Substitutions in a minibinder against a Bacillales maltose acetyltransferase domain-containing protein

The target, possibly a single domain of this protein: MLTEKEKMLQGAMYNPSDVQLAHDRMISKLMTRRYNNLLEDEVNARCKLIKEIFGTTGEHIHVEANIRVDYGYNIHVGENFYSNHDLTILDGASVTIGDNWMIAPGVKIGNNVVIASGAVVTKDIPDNAVVAGIPATVIRQIK

The starting minibinder, 72 residues long: SDSSEEKEELLREVVEVLREMLYQAYREDGGFPEQFEHTLEMFEAIIELLRKRSPEGAEELFELIRELRKAQ

Predicted complex (target, then binder):
Amino acid sequence: MLTEKEKMLQGAMYNPSDVQLAHDRMISKLMTRRYNNLLEDEVNARCKLIKEIFGTTGEHIHVEANIRVDYGYNIHVGENFYSNHDLTILDGASVTIGDNWMIAPGVKIGNNVVIASGAVVTKDIPDNAVVAGIPATVIRQIK
Amino acid sequence: SDSSEEKEELLREVVEVLREMLYQAYREDGGFPEQFEHTLEMFEAIIELLRKRSPEGAEELFELIRELRKAQ
């Protein structure tokens, strides 16, 4: 039988009140608190920790504090990921982001989102969206 | 709703957002030369993609990057 976490990771319907998932969100909160409290000159620690928070990343990644995520491990980004301050990603479902993109300050990204390579995100992205371009706009809704 | 004018205004907004992000990156990382150079390389990759849509905007941002490298 699939656990609720396995259901979530496979993109199936799942119960977010599940005890394991609630624990995973608590762990994610602890990791992001550590990230957000790193000093400005702790560059190597910041890079290492963001790669542990996100599910997958490329080699070159820069994320300004403060960051807010739900699980972290549902976030998959490509190479050359740059985000300015106060990024929120509500990754209760997959968030997939291509290569070479940037996020303006204060952007909130919903769940079940695909951001195409080469996008520059200047505004919030709603749930269930495919966005692309410079500036990024919703080009399709998912489900 | 003039699609051409809306596109030009949106591209100008993108250039201004990227400019502000570059200045902010300089404020945050300018004292850390190795990290700041990596950051500038990340911006250059994106600005190169912008060049096809806004060559003047891209050149403005490339010139700013050159100035920031010299100021560092």

The site lies across target strands carrying His62, Tyr82 and Met102. Nearby target loops supply acidic Glu40 and Glu64, polar Asn80, Asn84, His85 and Asn100, and nonpolar Ile134 and Pro135. All structures and effects on binding described here are computed, not measured. Substitutions are always in the binder, and each design is compared with the working design, the best so far.

What happens when Met21, in the first helix, changes to Asp? The starting design has no reliable placement on the target, so the methionine's contacts are unknown. Predicted binding is reduced. The variant cannot be placed either, leaving no structural explanation.

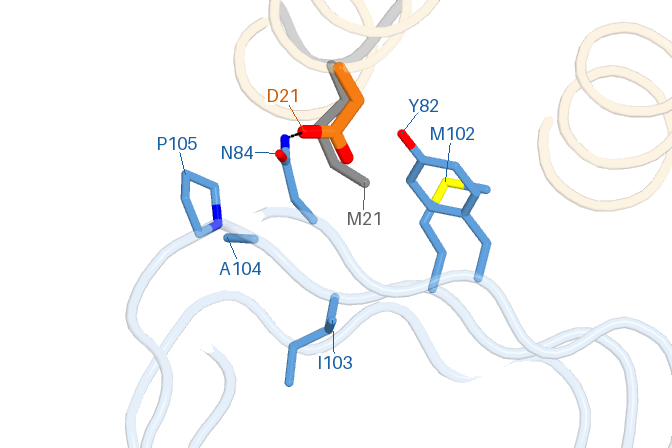
Met21 to Asp near target Tyr82, Met102 and Pro105, with the old side chain gray, the new one orange and target residues blue. These views use one predicted model apiece and draw its polar contacts as dashes; some don't hold up in repeat predictions, and the text doesn't count them.

What about Gln35 to Leu with Ile46 to Ala, in the second helix? Neither original residue has known partners. Predicted affinity falls. Placement stays uncertain, and the loss cannot be assigned to either substitution.

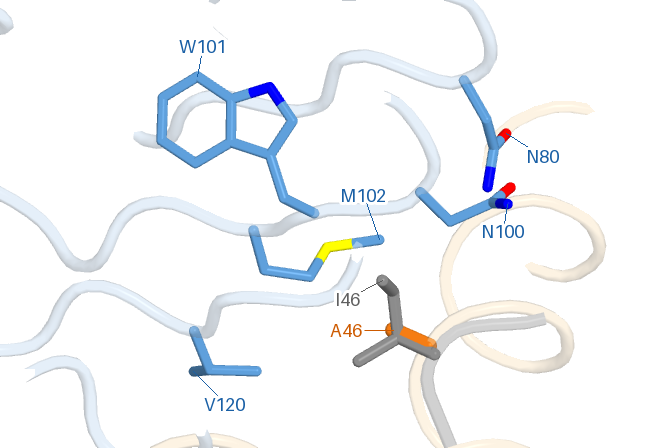
Ile46 to Ala near target Trp101, Met102 and Val120.

How do Leu50 to Gln and Arg53 to Met fare? Both sit further along the second helix, with unknown contacts. Computed binding goes down, and no dependable arrangement emerges to show why.

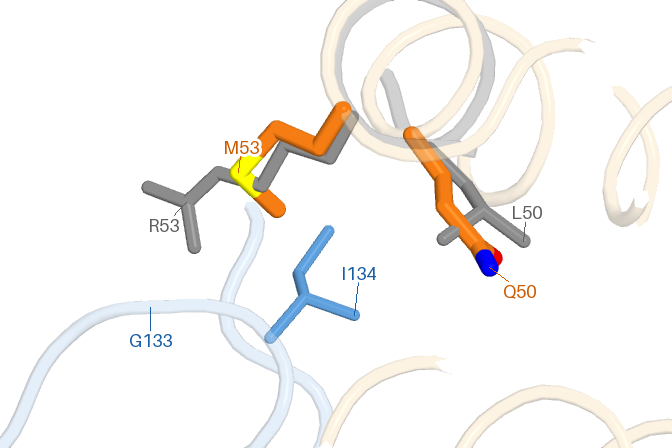
Leu50 to Gln and Arg53 to Met near target Gly133 and Ile134.

What does Ile46 to Gly do? It removes a branched side chain whose partners are still undefined. Predicted binding is essentially unchanged, and the binder's position remains unresolved.

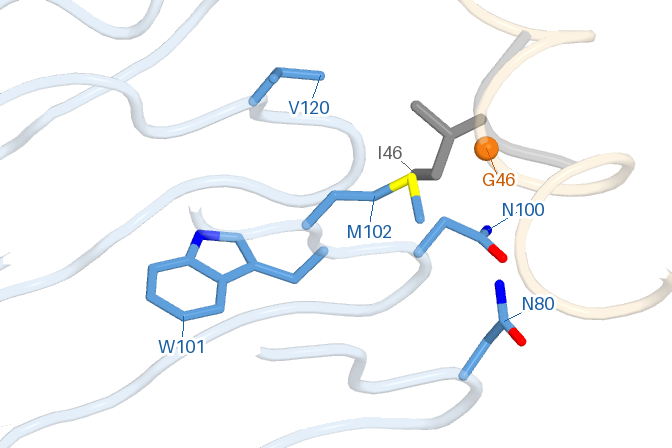
Ile46 to Gly near target Trp101, Met102 and Val120.

And Arg53 to Leu alone? A charged residue with no established partner becomes nonpolar. This is predicted to be harmless, but it settles no placement, and the starting sequence remains the working design.

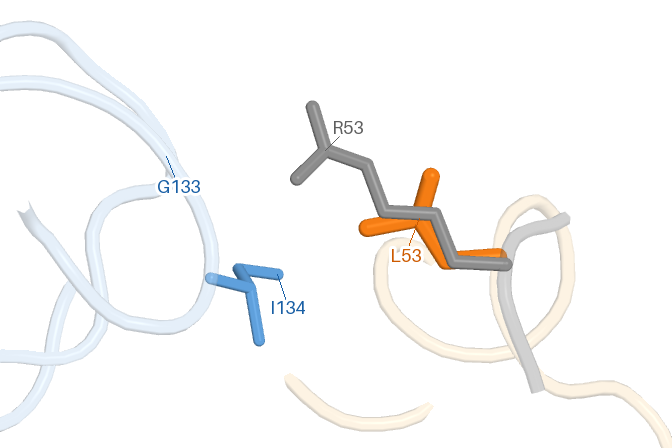
Arg53 to Leu near target Gly133 and Ile134.

What follows from Val14 to Met, Leu18 to Val and Met42 to Tyr? These reshape nonpolar positions on both helices, all without known contacts. Predicted affinity falls, and there is no trustworthy complex from which to infer a cause.

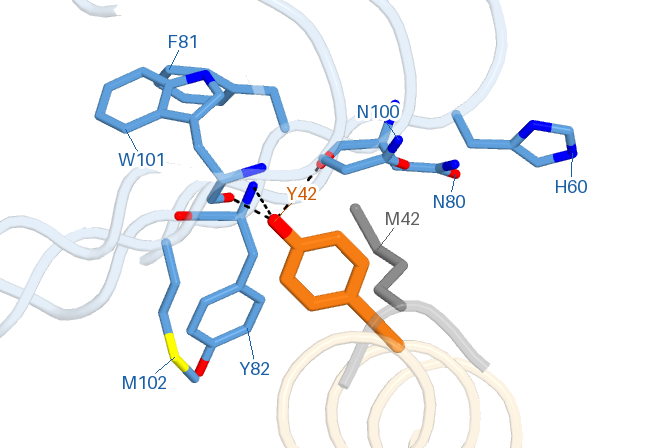
Met42 to Tyr near target His60, Asn80 and Tyr82.

What if Asp29 to His, Ala45 to Ile and Arg53 to Leu come together? None of the old residues has assignable contacts. Predicted binding is improved, and this becomes the working design. The binder now takes a definite position. On its first helix, His29 rests against target His62 and hydrogen-bonds to target Glu64. On its second, Ile45 meets target Asn100 and Leu53 grazes target Ile134. Removing a negative charge near acidic target residues may help, although only Leu53, neutral by itself, has been tested separately.

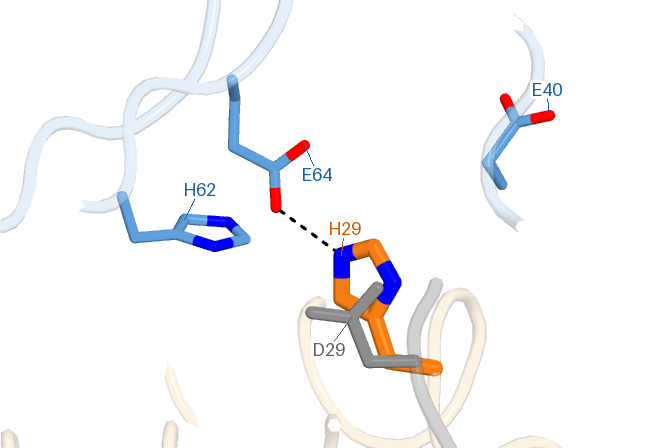
Asp29 to His near target Glu40, His62 and Glu64.

How does the design respond to Leu11 to Phe, Gln24 to Asn and His29 to Asp? In the first helix, Leu11 brushes target Ile134, Gln24 hydrogen-bonds to target Asn84 and His85, and His29 bonds to target Glu64. The combination is predicted to be harmful. The defined placement disappears, perhaps through renewed charge repulsion, though asparagine's shorter reach or phenylalanine's bulk could contribute.

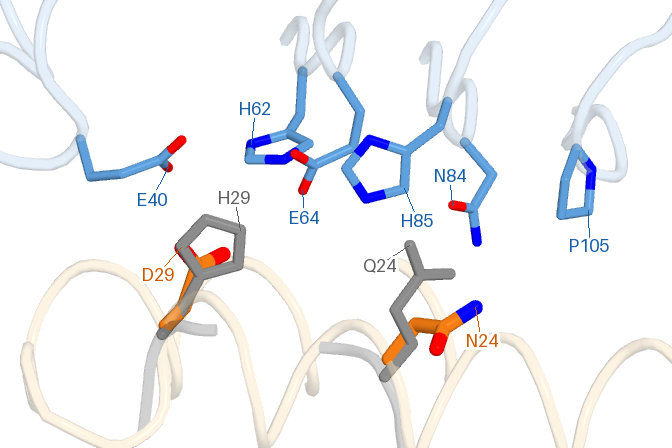
His29 to Asp and Gln24 to Asn near target Glu64, Asn84 and His85.

What comes of Leu10 to Gln with Leu49 to Asn? The first-helix leucine lies against target Pro135, the second-helix one against target Gly118. Computed binding goes up, and both substitutions are kept. Gln10 retains the proline contact, while Asn49 lightly touches target Gly118 and Ile134. Polar side chains may suit this edge of the site, but the contacts do not clearly explain the gain.

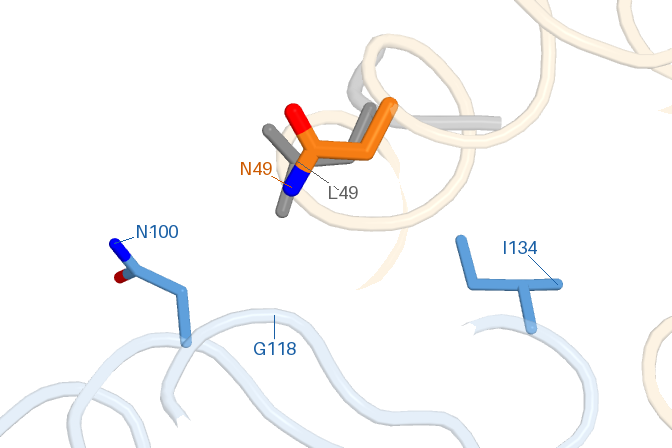
Leu49 to Asn near target Asn100, Gly118 and Ile134.

What about Leu11 to Val, Ile46 to Gln and Leu53 to His? Both leucines skim target Ile134, and Ile46 sits against target Asn100, Trp101 and Met102. Predicted affinity holds level, so none is adopted. Gln46 meets target Met102 and Val120, and His53 leans on target Ile134. Other contacts form, but binder Met21 leaves target Tyr82, Met102 and Ala104, so gains and losses may cancel.

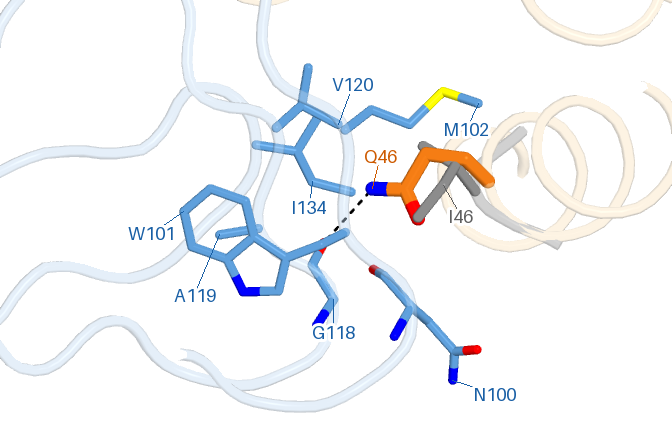
Ile46 to Gln near target Trp101, Met102 and Val120.

What does Ala25 to Glu do? This first-helix alanine only just reaches target Tyr82. Predicted affinity rises, and Glu25 joins the working design. The longer side chain lies against target Tyr82 and Glu64 and hydrogen-bonds to target His62 and Tyr82, while binder Thr39 gains a bond to that histidine. These additions apparently outweigh both the like charge of target Glu64 and the loss of its bond to binder His29.

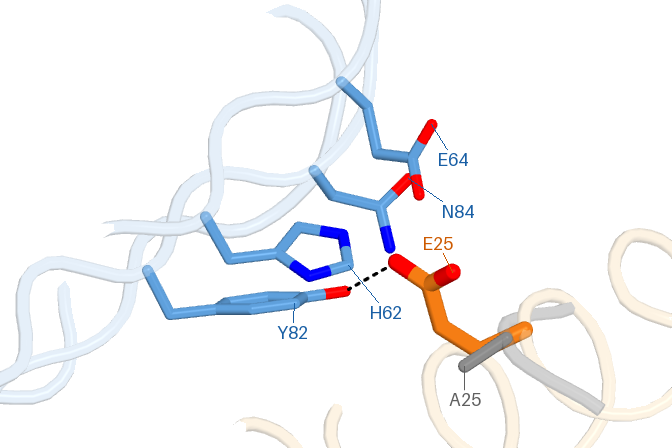
Ala25 to Glu near target His62, Glu64 and Tyr82.

How does Gln10 to Val fare? The glutamine rests on target Pro135. Predicted binding is reduced. Valine keeps that contact, but binder Lys7 loses its hydrogen bond to the backbone of target Ile134. Valine, less suited to helices than glutamine or leucine, may shift this end of the binder.

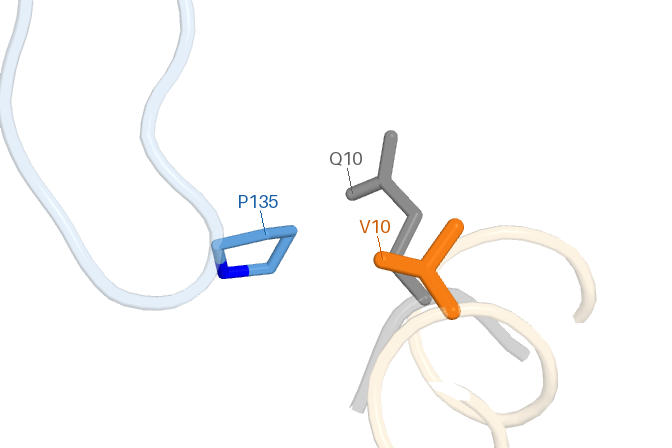
Gln10 to Val beside target Pro135.

What happens with Tyr23 to Arg, Thr39 to Ile and Met42 to Phe? First-helix Tyr23 has no lasting target contact. In the second helix, Thr39 bonds to target His62 and touches target Tyr82, while Met42 spans the target's His60, Ile61, His62, Asn80 and Tyr82. Computed binding goes up, and all three are carried forward. Phe42 keeps the methionine's partners and adds target Phe81, Ile39 touches target His62 without a bond, and Arg23 stays free. Binder His29 also regains its bond to target Glu64. An aromatic ring plausibly covers these strands better, though its share is not isolated.

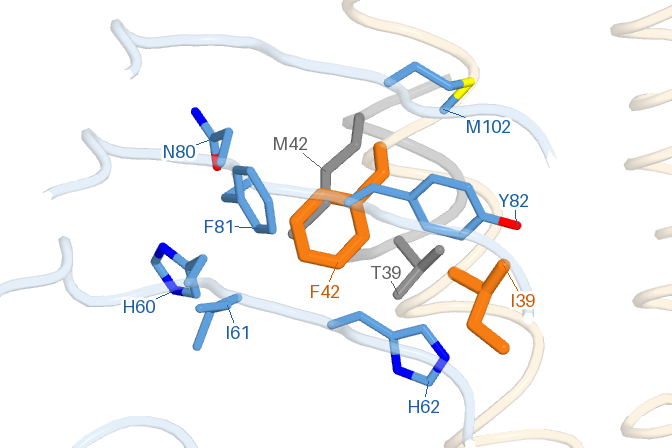
Met42 to Phe and Thr39 to Ile near target His62, Phe81 and Tyr82.

What does reversing a charge with Arg12 to Glu do? This first-helix arginine has no regular target partner. Predicted binding is about unchanged, probably because glutamate has none either. Arg12 stays.

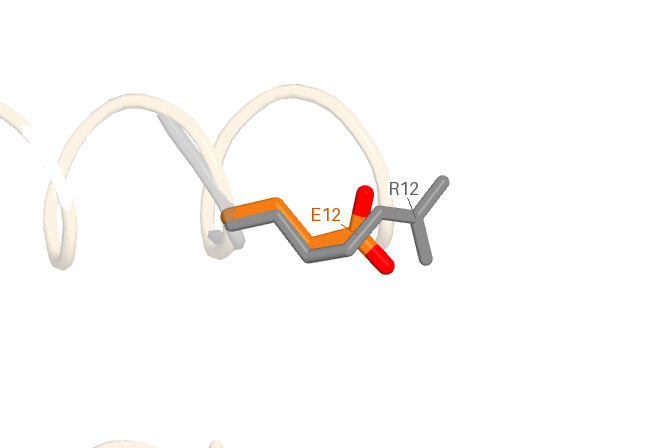
Arg12 to Glu, with no target residue close enough to draw.

What about Ile39 to Arg with Phe42 to Leu? Ile39 touches target His62, and Phe42 covers the target from His60 to His62 and Asn80 to Tyr82. Predicted affinity falls sharply. Arg39 hydrogen-bonds to target His62, but Leu42 loses target His60 through His62 and Phe81, reaching toward target Asn100 and Met102 instead. Losing the broad ring is a likely cause, although arginine may share the blame.

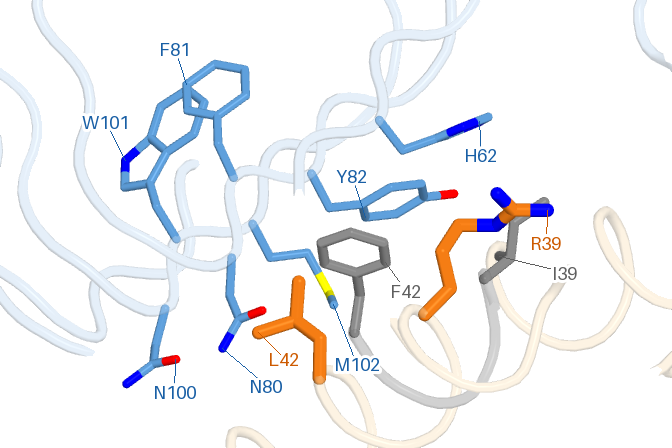
Phe42 to Leu and Ile39 to Arg near target His62, Tyr82 and Met102.

How does Ile46 to Ala fare on its own? The isoleucine now contacts target Trp101, Met102 and Val120. The substitution is predicted to be helpful and is kept. Alanine touches only target Met102, so a small side chain may let the helix settle more comfortably. Its earlier loss came alongside Gln35 to Leu in a binder without a defined position, where glycine was neutral, so the benefit may depend on context.

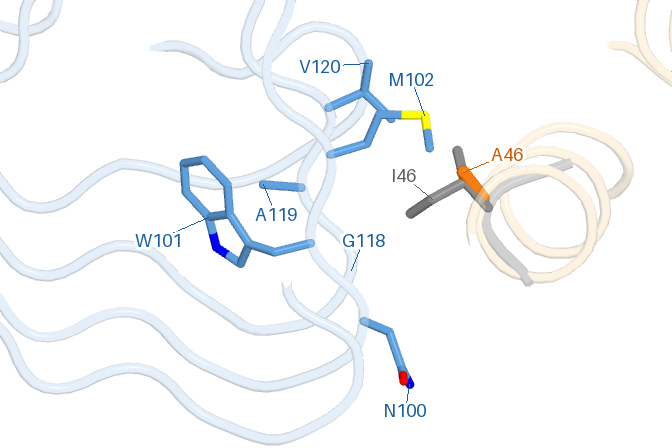
Ile46 to Ala near target Trp101, Met102 and Val120.

What follows from His38 to Arg? This second-helix histidine brushes target Ile61 and His62. Computed binding hardly moves, and His38 stays. Arginine makes no persistent contact, suggesting that those light touches contribute little.

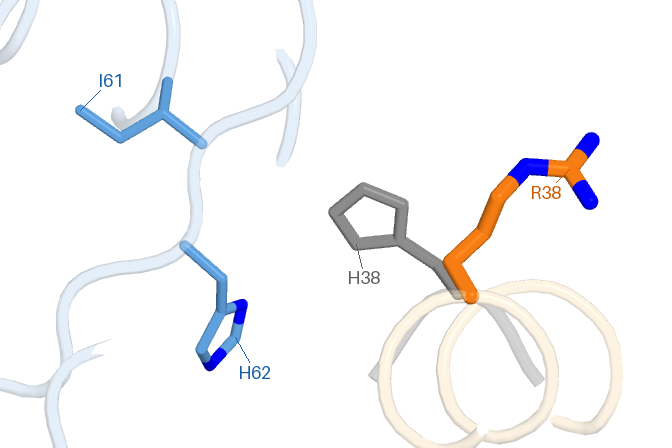
His38 to Arg near target Ile61 and His62.

What does Phe43 to Met do? The ring projects from the second helix onto target Tyr82 and Met102. Predicted binding is greatly reduced. Methionine reaches the same partners, and binder Phe36 and His38 gain contacts, but binder Phe42 loses target Phe81. The rigid ring probably fills this space and supports its neighbour better than a flexible chain can.

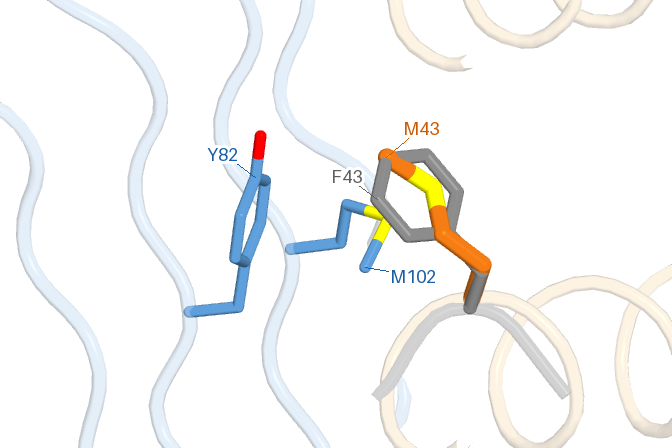
Phe43 to Met beside target Tyr82 and Met102.

What if His38 to Arg is paired with Glu44 to Asp? His38 grazes target Ile61 and His62, while Glu44, on the same helix, has no stable target partner. The pair is predicted to be harmless but is not adopted. Neither new residue engages the target consistently, which likely explains the result.

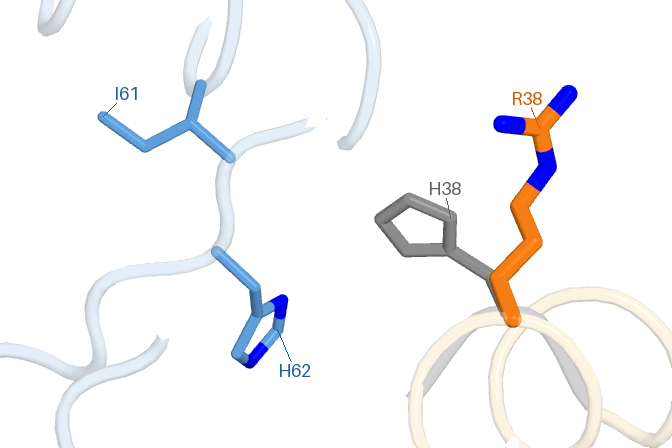
His38 to Arg beside target Ile61 and His62.

The best design overall, with predicted binding far above the start, is: SDSSEEKEEQLREVVEVLREMLRQEYREHGGFPEQFEHILEFFEIAIENLRKLSPEGAEELFELIRELRKAQ

It carries Leu10 to Gln, Tyr23 to Arg, Ala25 to Glu, Asp29 to His, Thr39 to Ile, Met42 to Phe, Ala45 to Ile, Ile46 to Ala, Leu49 to Asn and Arg53 to Leu, and its interface is modelled with confidence.

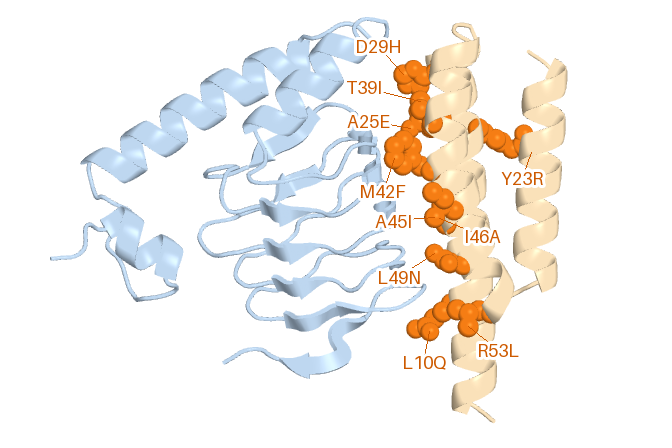
The whole final complex, with the target pale blue, the binder pale orange and side chains that differ from the start as orange spheres.

What does this target want from a binder? The predictions favor an aromatic centre on the second helix, with Phe42 across the target's His62 and Tyr82 strands and Phe43 against target Tyr82 and Met102. Beside it they favor a small Ala46. Nonpolar Ile39 and Ile45 flank this centre, and first-helix Val14, Leu18 and Met21 add packing, though none of these five is tested alone.

Around that core, the predictions favor polar side chains able to reach hydrogen-bond partners: Glu25 to target Tyr82 and, on less direct evidence, Gln24 to target Asn84 and His85, Glu28 to target His85, and His29 to target Glu64. Gln10 and Lys7 hold the target's Ile134 and Pro135 loop. The predictions disfavor methionine at binder position 43 and valine at 10 and, less certainly, leucine at 42 and aspartate at 21 or 29. The substitutions tried at 12, 38 and 44 make little difference to computed binding.